The binder covered a largely helical patch of the putative HTH-type transcriptional regulator BadM, along with the adjoining loops. This surface mixed hydrophobic side chains with charged ones and exposed backbone.

Target sequence: MKLQKATRCALFAVLELAADPARQLSANEIAEKFGISTNHLAKVLRSLGRVGLVEAVRGAGGGYRFSGNARRTTLLDVIQLFETIDPIAQGEREDGDDTPEGQGLCRVLTEIEDTARATFASISLDTMLKLVSRYR

Starting nanobody: EVQLVESGGRLVRTGGSLRLSCAASGSTVGVHWMGWFRQAPGKEREVVALINLIIDDTWHADFVKGRFTISRDNAKNTVYLQMNSLKPEDTAVYYCAARAFGAGHDYWGQGTQVTVSS

Predicted complex (target, then binder):
Amino acid sequence: MKLQKATRCALFAVLELAADPARQLSANEIAEKFGISTNHLAKVLRSLGRVGLVEAVRGAGGGYRFSGNARRTTLLDVIQLFETIDPIAQGEREDGDDTPEGQGLCRVLTEIEDTARATFASISLDTMLKLVSRYR
Amino acid sequence: EVQLVESGGRLVRTGGSLRLSCAASGSTVGVHWMGWFRQAPGKEREVVALINLIIDDTWHADFVKGRFTISRDNAKNTVYLQMNSLKPEDTAVYYCAARAFGAGHDYWGQGTQVTVSS
Repeated sequence: MKLQKATRCALFAVLELAADPARQLSANEIAEKFGISTNHLAKVLRSLGRVGLVEAVRGAGGGYRFSGNARRTTLLDVIQLFETIDPIAQGEREDGDDTPEGQGLCRVLTEIEDTARATFASISLDTMLKLVSRYR
Repeated sequence: EVQLVESGGRLVRTGGSLRLSCAASGSTVGVHWMGWFRQAPGKEREVVALINLIIDDTWHADFVKGRFTISRDNAKNTVYLQMNSLKPEDTAVYYCAARAFGAGHDYWGQGTQVTVSS
């Protein structure tokens, strides 16, 4: 399974900030650590700010800090913010869907998607922080 | 808590146009998805159009493609459904729905009646 580019950036930023919620980091500092575009990351941080996961710190030298709840926010919560609309998940018809074979395939793909989403929903940002700490 | 108020539903003639509005109020900071659903008498509720407010991605059901357009007011938590070339089979109660970050459930409006006559 491959995550959207914006989702990867969002997860990196949120985990970096949530590791120490009192710390402020600039978009440039975060972008440099993860090797991502500062302009792209700034856009992602604005989206995260819109939902209350991070907040921009006012003033010269500004930056961002974590303002969410790491124990109650899941990987799925972040993924859903940047998720493109999936035509199959919305019941949109595709070639062959009306056949027994198409219906069977749709059921299998739905079960795989449901399993993946359930896995992401079971993993909090706090759990991710503990996992990440194993690689330090 | 998010409250959704639909408006704009009315009686129109076949081939006519109509614009529905849905205003979101209350704790709307985290609202990131909104959409339009409809339910005709004796039928299941069905999705009409969706918008992801974070990435501005939109989706429209095949039965309305080219005729209906979902859009939003950039300055407000309001979405619209522009309905053109209306047909009698578009007659239904149209519902607005929204999803807020971390909520675990969707919010629904009261619905607005659209009736398309011959």

All structures and effects on binding described here were predicted by computation, not measured. Numbering is sequential along each chain and follows no antibody scheme. Each trial made replacements in the reference, the best binder up to that point, and was compared with it.

## Trial 1: I55Y

The CDR2 replacement I55Y was predicted to be very harmful. Isoleucine had rested against target F82 and T84, whereas the tyrosine variant could not be placed with confidence. The site may have been too tight for a large ring.

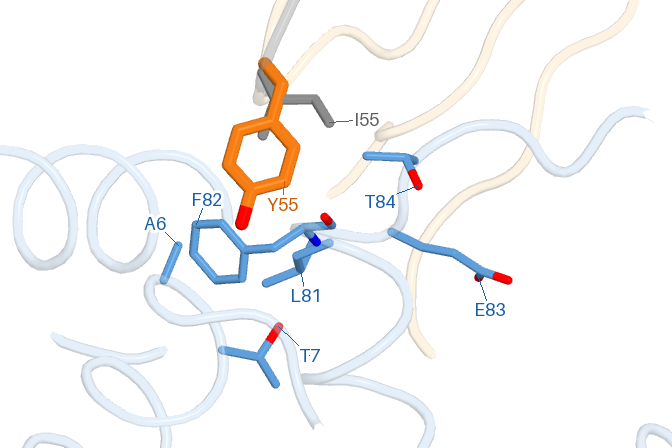
I55Y overlaid on the earlier pose near target F82 and T84, with the old side chain gray, the new one orange and target residues blue. Here and below, any dashes link polar atoms that lie close in one sampled model; some don't hold up in repeat predictions, and the text doesn't count them.

## Trial 2: G30S, D57N, T58D, W59K

Combining G30S in CDR1 with D57N, T58D and W59K in CDR2 decreased predicted affinity. Binder D57 had hydrogen-bonded to the backbone of target I85, and W59 had covered target I85, Q90 and E92. The other two positions had only grazed the surface. Disturbing the larger contacts was a plausible cause, but no reliable pose emerged to show it.

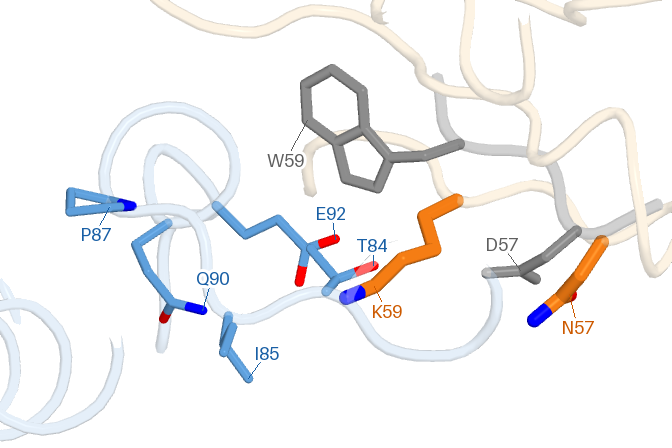
W59K and D57N beside target T84, I85, Q90 and E92.

## Trial 3: V31Y, F101Q

With V31Y in CDR1 and F101Q in CDR3, the design ranked far worse. V31 had hardly reached target R50, but F101 had lain across target V51, L53, T73, D77 and L81. The variant's placement was uncertain. Polar glutamine may have suited this mostly hydrophobic patch poorly, though the tyrosine could also have been responsible.

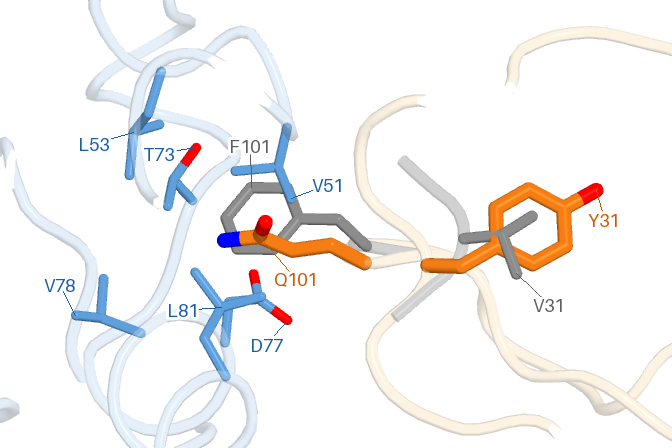
F101Q and V31Y overlaid on the earlier pose, with target V51, L53, D77 and L81.

## Trial 4: F101V

Predicted affinity increased greatly with F101V alone, and this became the reference. Valine kept the contacts with target V51, L53 and D77 while giving up T73 and L81. Elsewhere, the backbone of binder G102 gained a hydrogen bond to target D77, binder N52 gained one to the backbone of target Q80, and binder I54 reached target V51. A smaller hydrophobic group probably let the loops settle more closely.

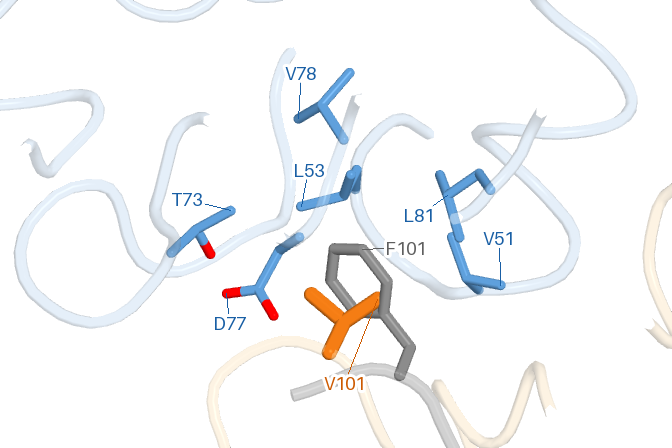
F101V among target V51, L53, T73, D77 and L81.

## Trial 5: L53V, I55M, V101Y, G102I

Together, L53V and I55M in CDR2 and V101Y and G102I in CDR3 were predicted to be very harmful. The reference had used I55 and V101 for packing and G102 for backbone hydrogen bonds to target R72 and D77. The variant yielded no dependable complex. Crowding in CDR3 was one possibility, but the replacements could not be separated.

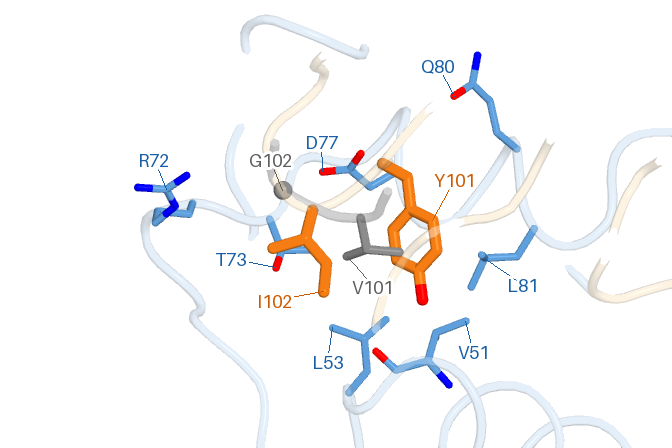
V101Y and G102I overlaid on the earlier pose near target V51, L53, R72 and D77.

## Trial 6: L53I, D57L

The CDR2 pair L53I and D57L ranked worse. Binder position 53 only brushed target R50 either way. L57 still leaned on target T84 but lacked aspartate's hydrogen bond to the backbone of target I85. Binder L50 and I54 also lost contact with target I85 and L81, respectively, suggesting that the bond had helped seat the loop.

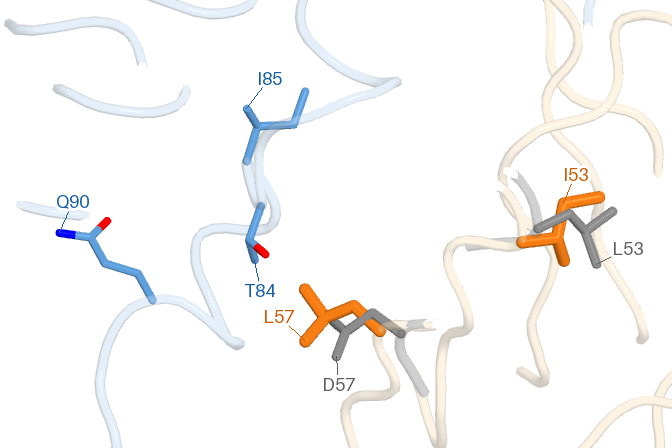
D57L and L53I with target T84, I85 and Q90.

## Trial 7: W59F, G102L

W59F in CDR2 with G102L in CDR3 sharply decreased predicted affinity. Tryptophan had covered target I85 and Q90, and the glycine backbone had bonded to target R72 and D77. Without a trustworthy pose, both the smaller ring and the added bulk in CDR3 remained possible causes.

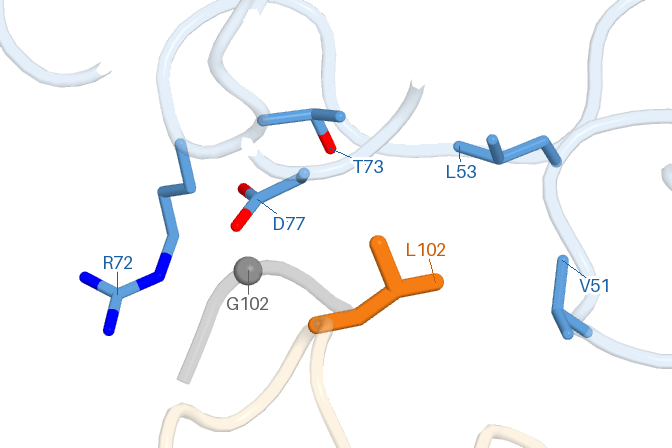
G102L near target R72, T73 and D77.

## Trial 8: V29R, G30S, H32F, W33L

The CDR1 replacements V29R, G30S, H32F and W33L were jointly predicted to be helpful, and all were carried forward. Where valine had only skimmed target V51 and G52, R29 packed against both and hydrogen-bonded to the backbone of target G49. F32 extended histidine's contact with target L81 to Q80, while S30 stayed peripheral. L33 gave up tryptophan's bond to the backbone of target Q80 and most of its contact with target I85. The gains at 29 and 32 may have outweighed that loss, though neither was tested alone.

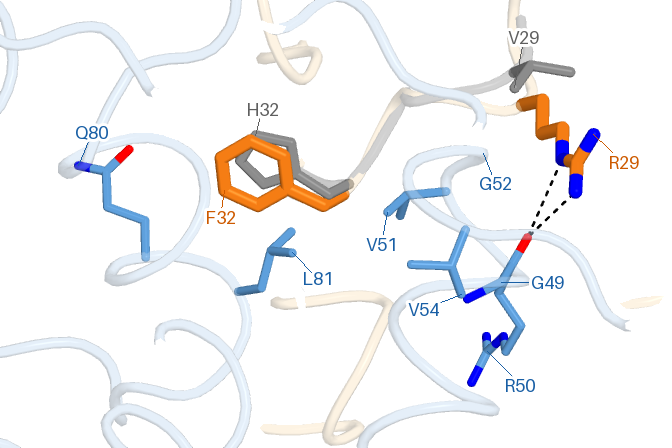
V29R and H32F with target G49, V51, G52, Q80 and L81.

## Trial 9: W59Q

W59Q in CDR2 was predicted to be harmless but no improvement, so the reference kept tryptophan. Its ring had spanned target I85, P87, Q90 and E92, with a hydrogen bond to E92. Glutamine instead bonded to the backbone of target I85 and touched target I85, P87 and I88, while binder V47 also reached I88. The two arrangements apparently offset each other.

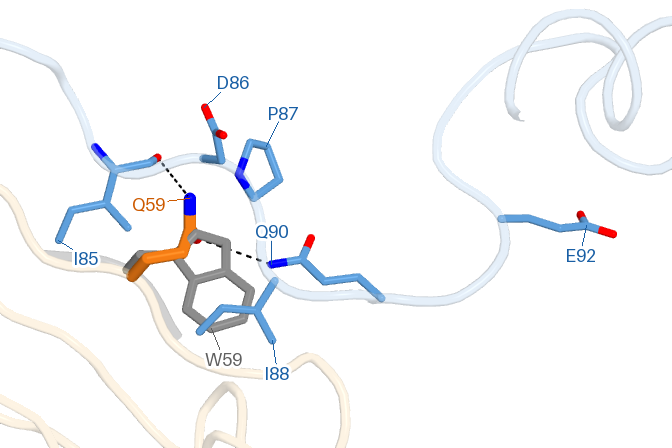
W59Q beside target I85, P87, I88, Q90 and E92.

## Trial 10: N52H, I55V

With N52H and I55V in CDR2, the design ranked better and became the reference. Histidine preserved asparagine's hydrogen bonds to the backbone of target Q80 and L81 and added packing against target L81 and I85. V55 met target F82 and T84 as isoleucine had, and binder V101 gained contact with target L81. The contacts pointed to histidine, whose ring offers both polar atoms and a packing face, but this trial did not isolate it.

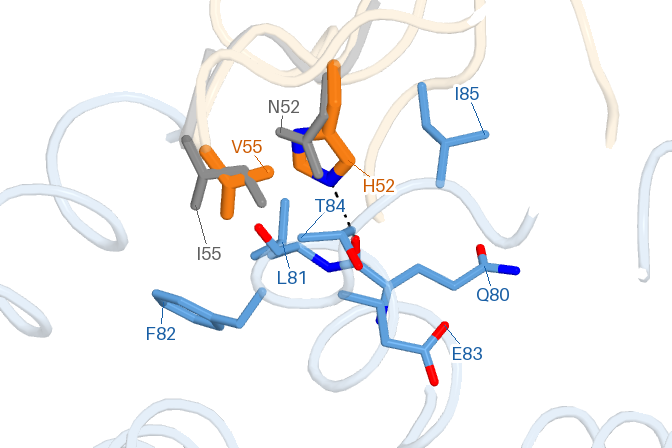
N52H and I55V along target Q80 to I85.

## Trial 11: H52M, I54Q

Predicted affinity decreased steeply after H52M and I54Q in CDR2. H52 had bonded to the target backbone and I54 had touched target V51, but the variant had no well-defined pose. Methionine could not be expected to reproduce histidine's bonds, and glutamine put a polar group at a hydrophobic contact, so either may have contributed.

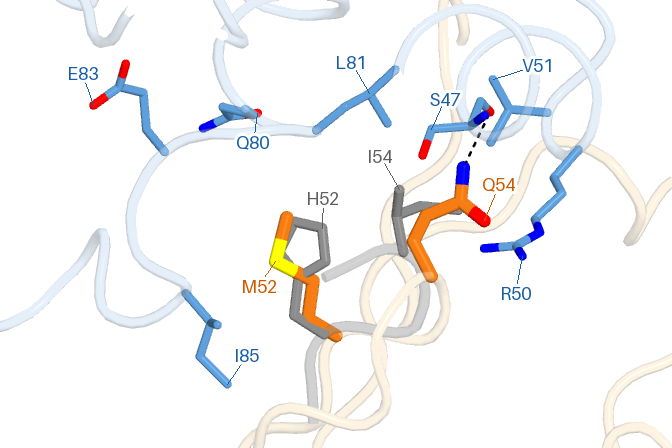
H52M and I54Q with target V51, Q80, L81 and I85.

## Trial 12: L53F

L53F in the binder's CDR2 ranked about the same and was not kept. This position bonded to target R50 through its backbone both before and after, which may explain the tolerance. Binder I54 gained contact with target L81, while binder L50 lost target Q90, and binder W59 lost target P87 and its bond to target E92.

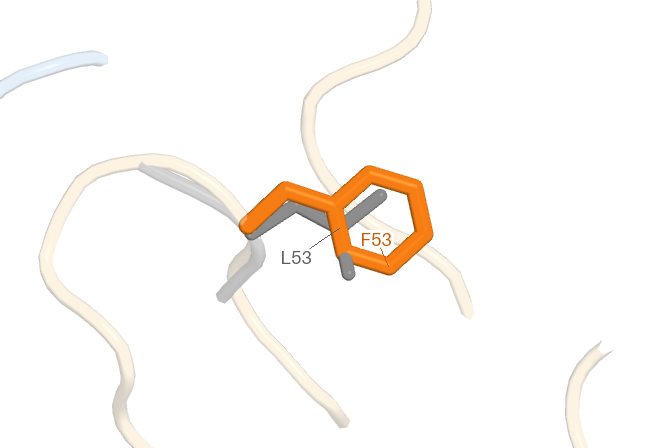
L53F, with no target residue near enough to be drawn.

## Trial 13: H52N

Restoring asparagine in CDR2 with H52N was predicted to be very harmful. The bonds to the backbone of target Q80 and L81 survived, as did contact with target I85. However, binder positions 52 and 101 both stopped packing against target L81, and binder L50 lost target Q90. This single replacement supported crediting histidine in trial 10, probably for its packing around target L81.

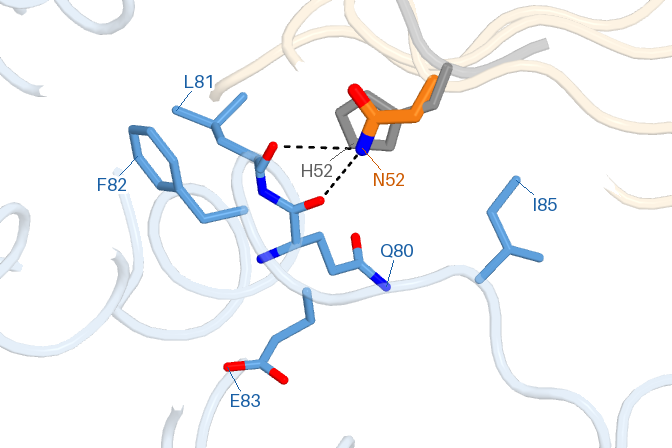
H52N beside target Q80, L81 and I85.

## Trial 14: G102N

The CDR3 variant G102N ranked far worse. Asparagine kept the backbone bond to target R72, packed against target R72 and T73, and added hydrogen bonds to T73. Yet glycine's bond to target D77 disappeared, along with binder A103's bond to target R72 and binder V101's contact with target L53. Making room for a side chain seemed to cost the loop more than the new contacts returned.

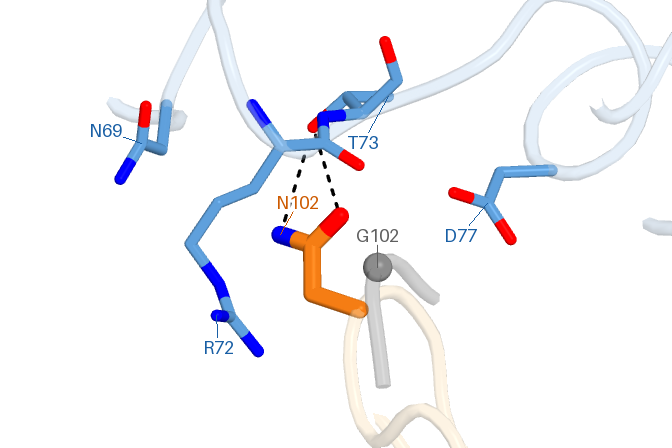
G102N with target N69, R72, T73 and D77.

## Trial 15: A100P

A100P in CDR3 greatly decreased predicted affinity. Alanine had scarcely touched target D77, and proline made no consistent contact, so the contacts did not explain the result. Proline restricts the backbone and removes its amide hydrogen, which may have distorted the loop.

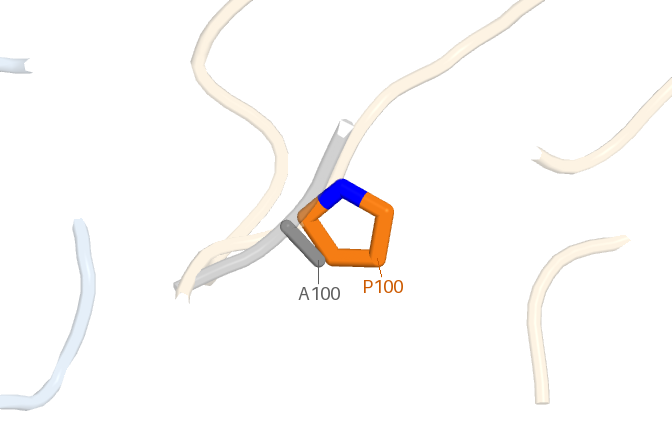
A100P, with no target residue within drawing range.

## Trial 16: H52I, D57F

H52I and D57F in CDR2 were together predicted to be very harmful. Both original side chains had hydrogen-bonded to the target backbone, H52 at target Q80 and L81 and D57 at target I85. No convincing pose was obtained, plausibly because neither hydrophobic replacement could supply those bonds.

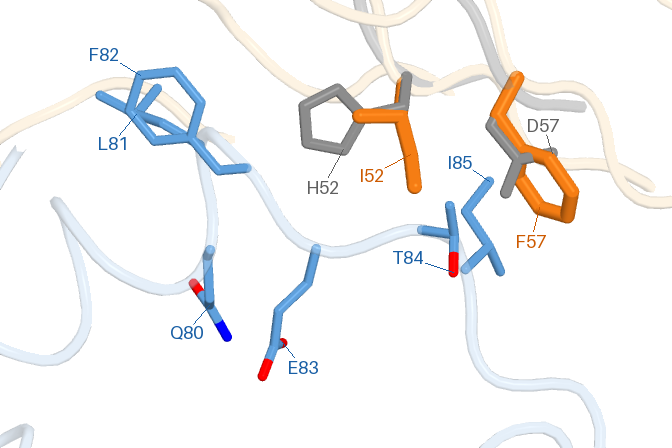
H52I and D57F overlaid on the earlier pose along target Q80 to I85.

## The resulting design

The best design was that of trial 10, which ranked far better than the start. It carried V29R, G30S, H32F, W33L, N52H, I55V and F101V, and its interface was predicted with confidence.

Final sequence: EVQLVESGGRLVRTGGSLRLSCAASGSTRSVFLMGWFRQAPGKEREVVALIHLIVDDTWHADFVKGRFTISRDNAKNTVYLQMNSLKPEDTAVYYCAARAVGAGHDYWGQGTQVTVSS

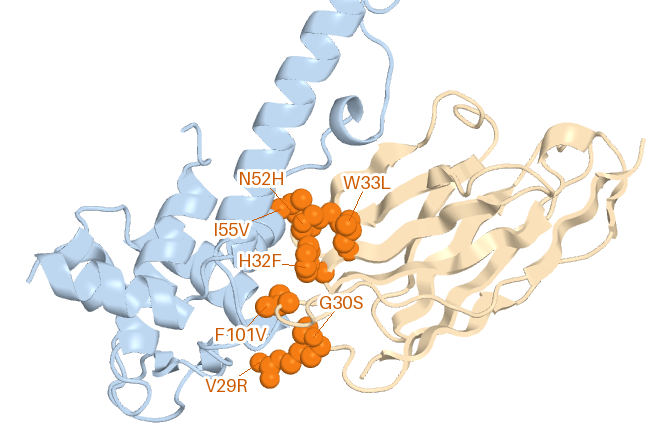
The whole final complex, with the target pale blue, the binder pale orange and side chains that differ from the start as orange spheres.

## What the predictions favored

The clearest preferences were for histidine at binder position 52, combining bonds to the target backbone with packing against target L81 and I85, and for compact, hydrophobic valine at 101, against target V51 and L53. Glycine was favored at 102, where the binder backbone bonded to target R72 and D77.

With less direct support, the predictions favored a modest aliphatic side chain at 55, aspartate at 57 to engage the backbone of target I85, and a CDR1 containing R29 and F32. Binder positions 53 and 59 had some latitude, accepting phenylalanine and glutamine, respectively.

The predictions argued against tyrosine at 55, proline at 100, asparagine at 52 and added bulk at 102. Variants with hydrophobic replacements at 52 or 57 also ranked worse, although each carried another change as well.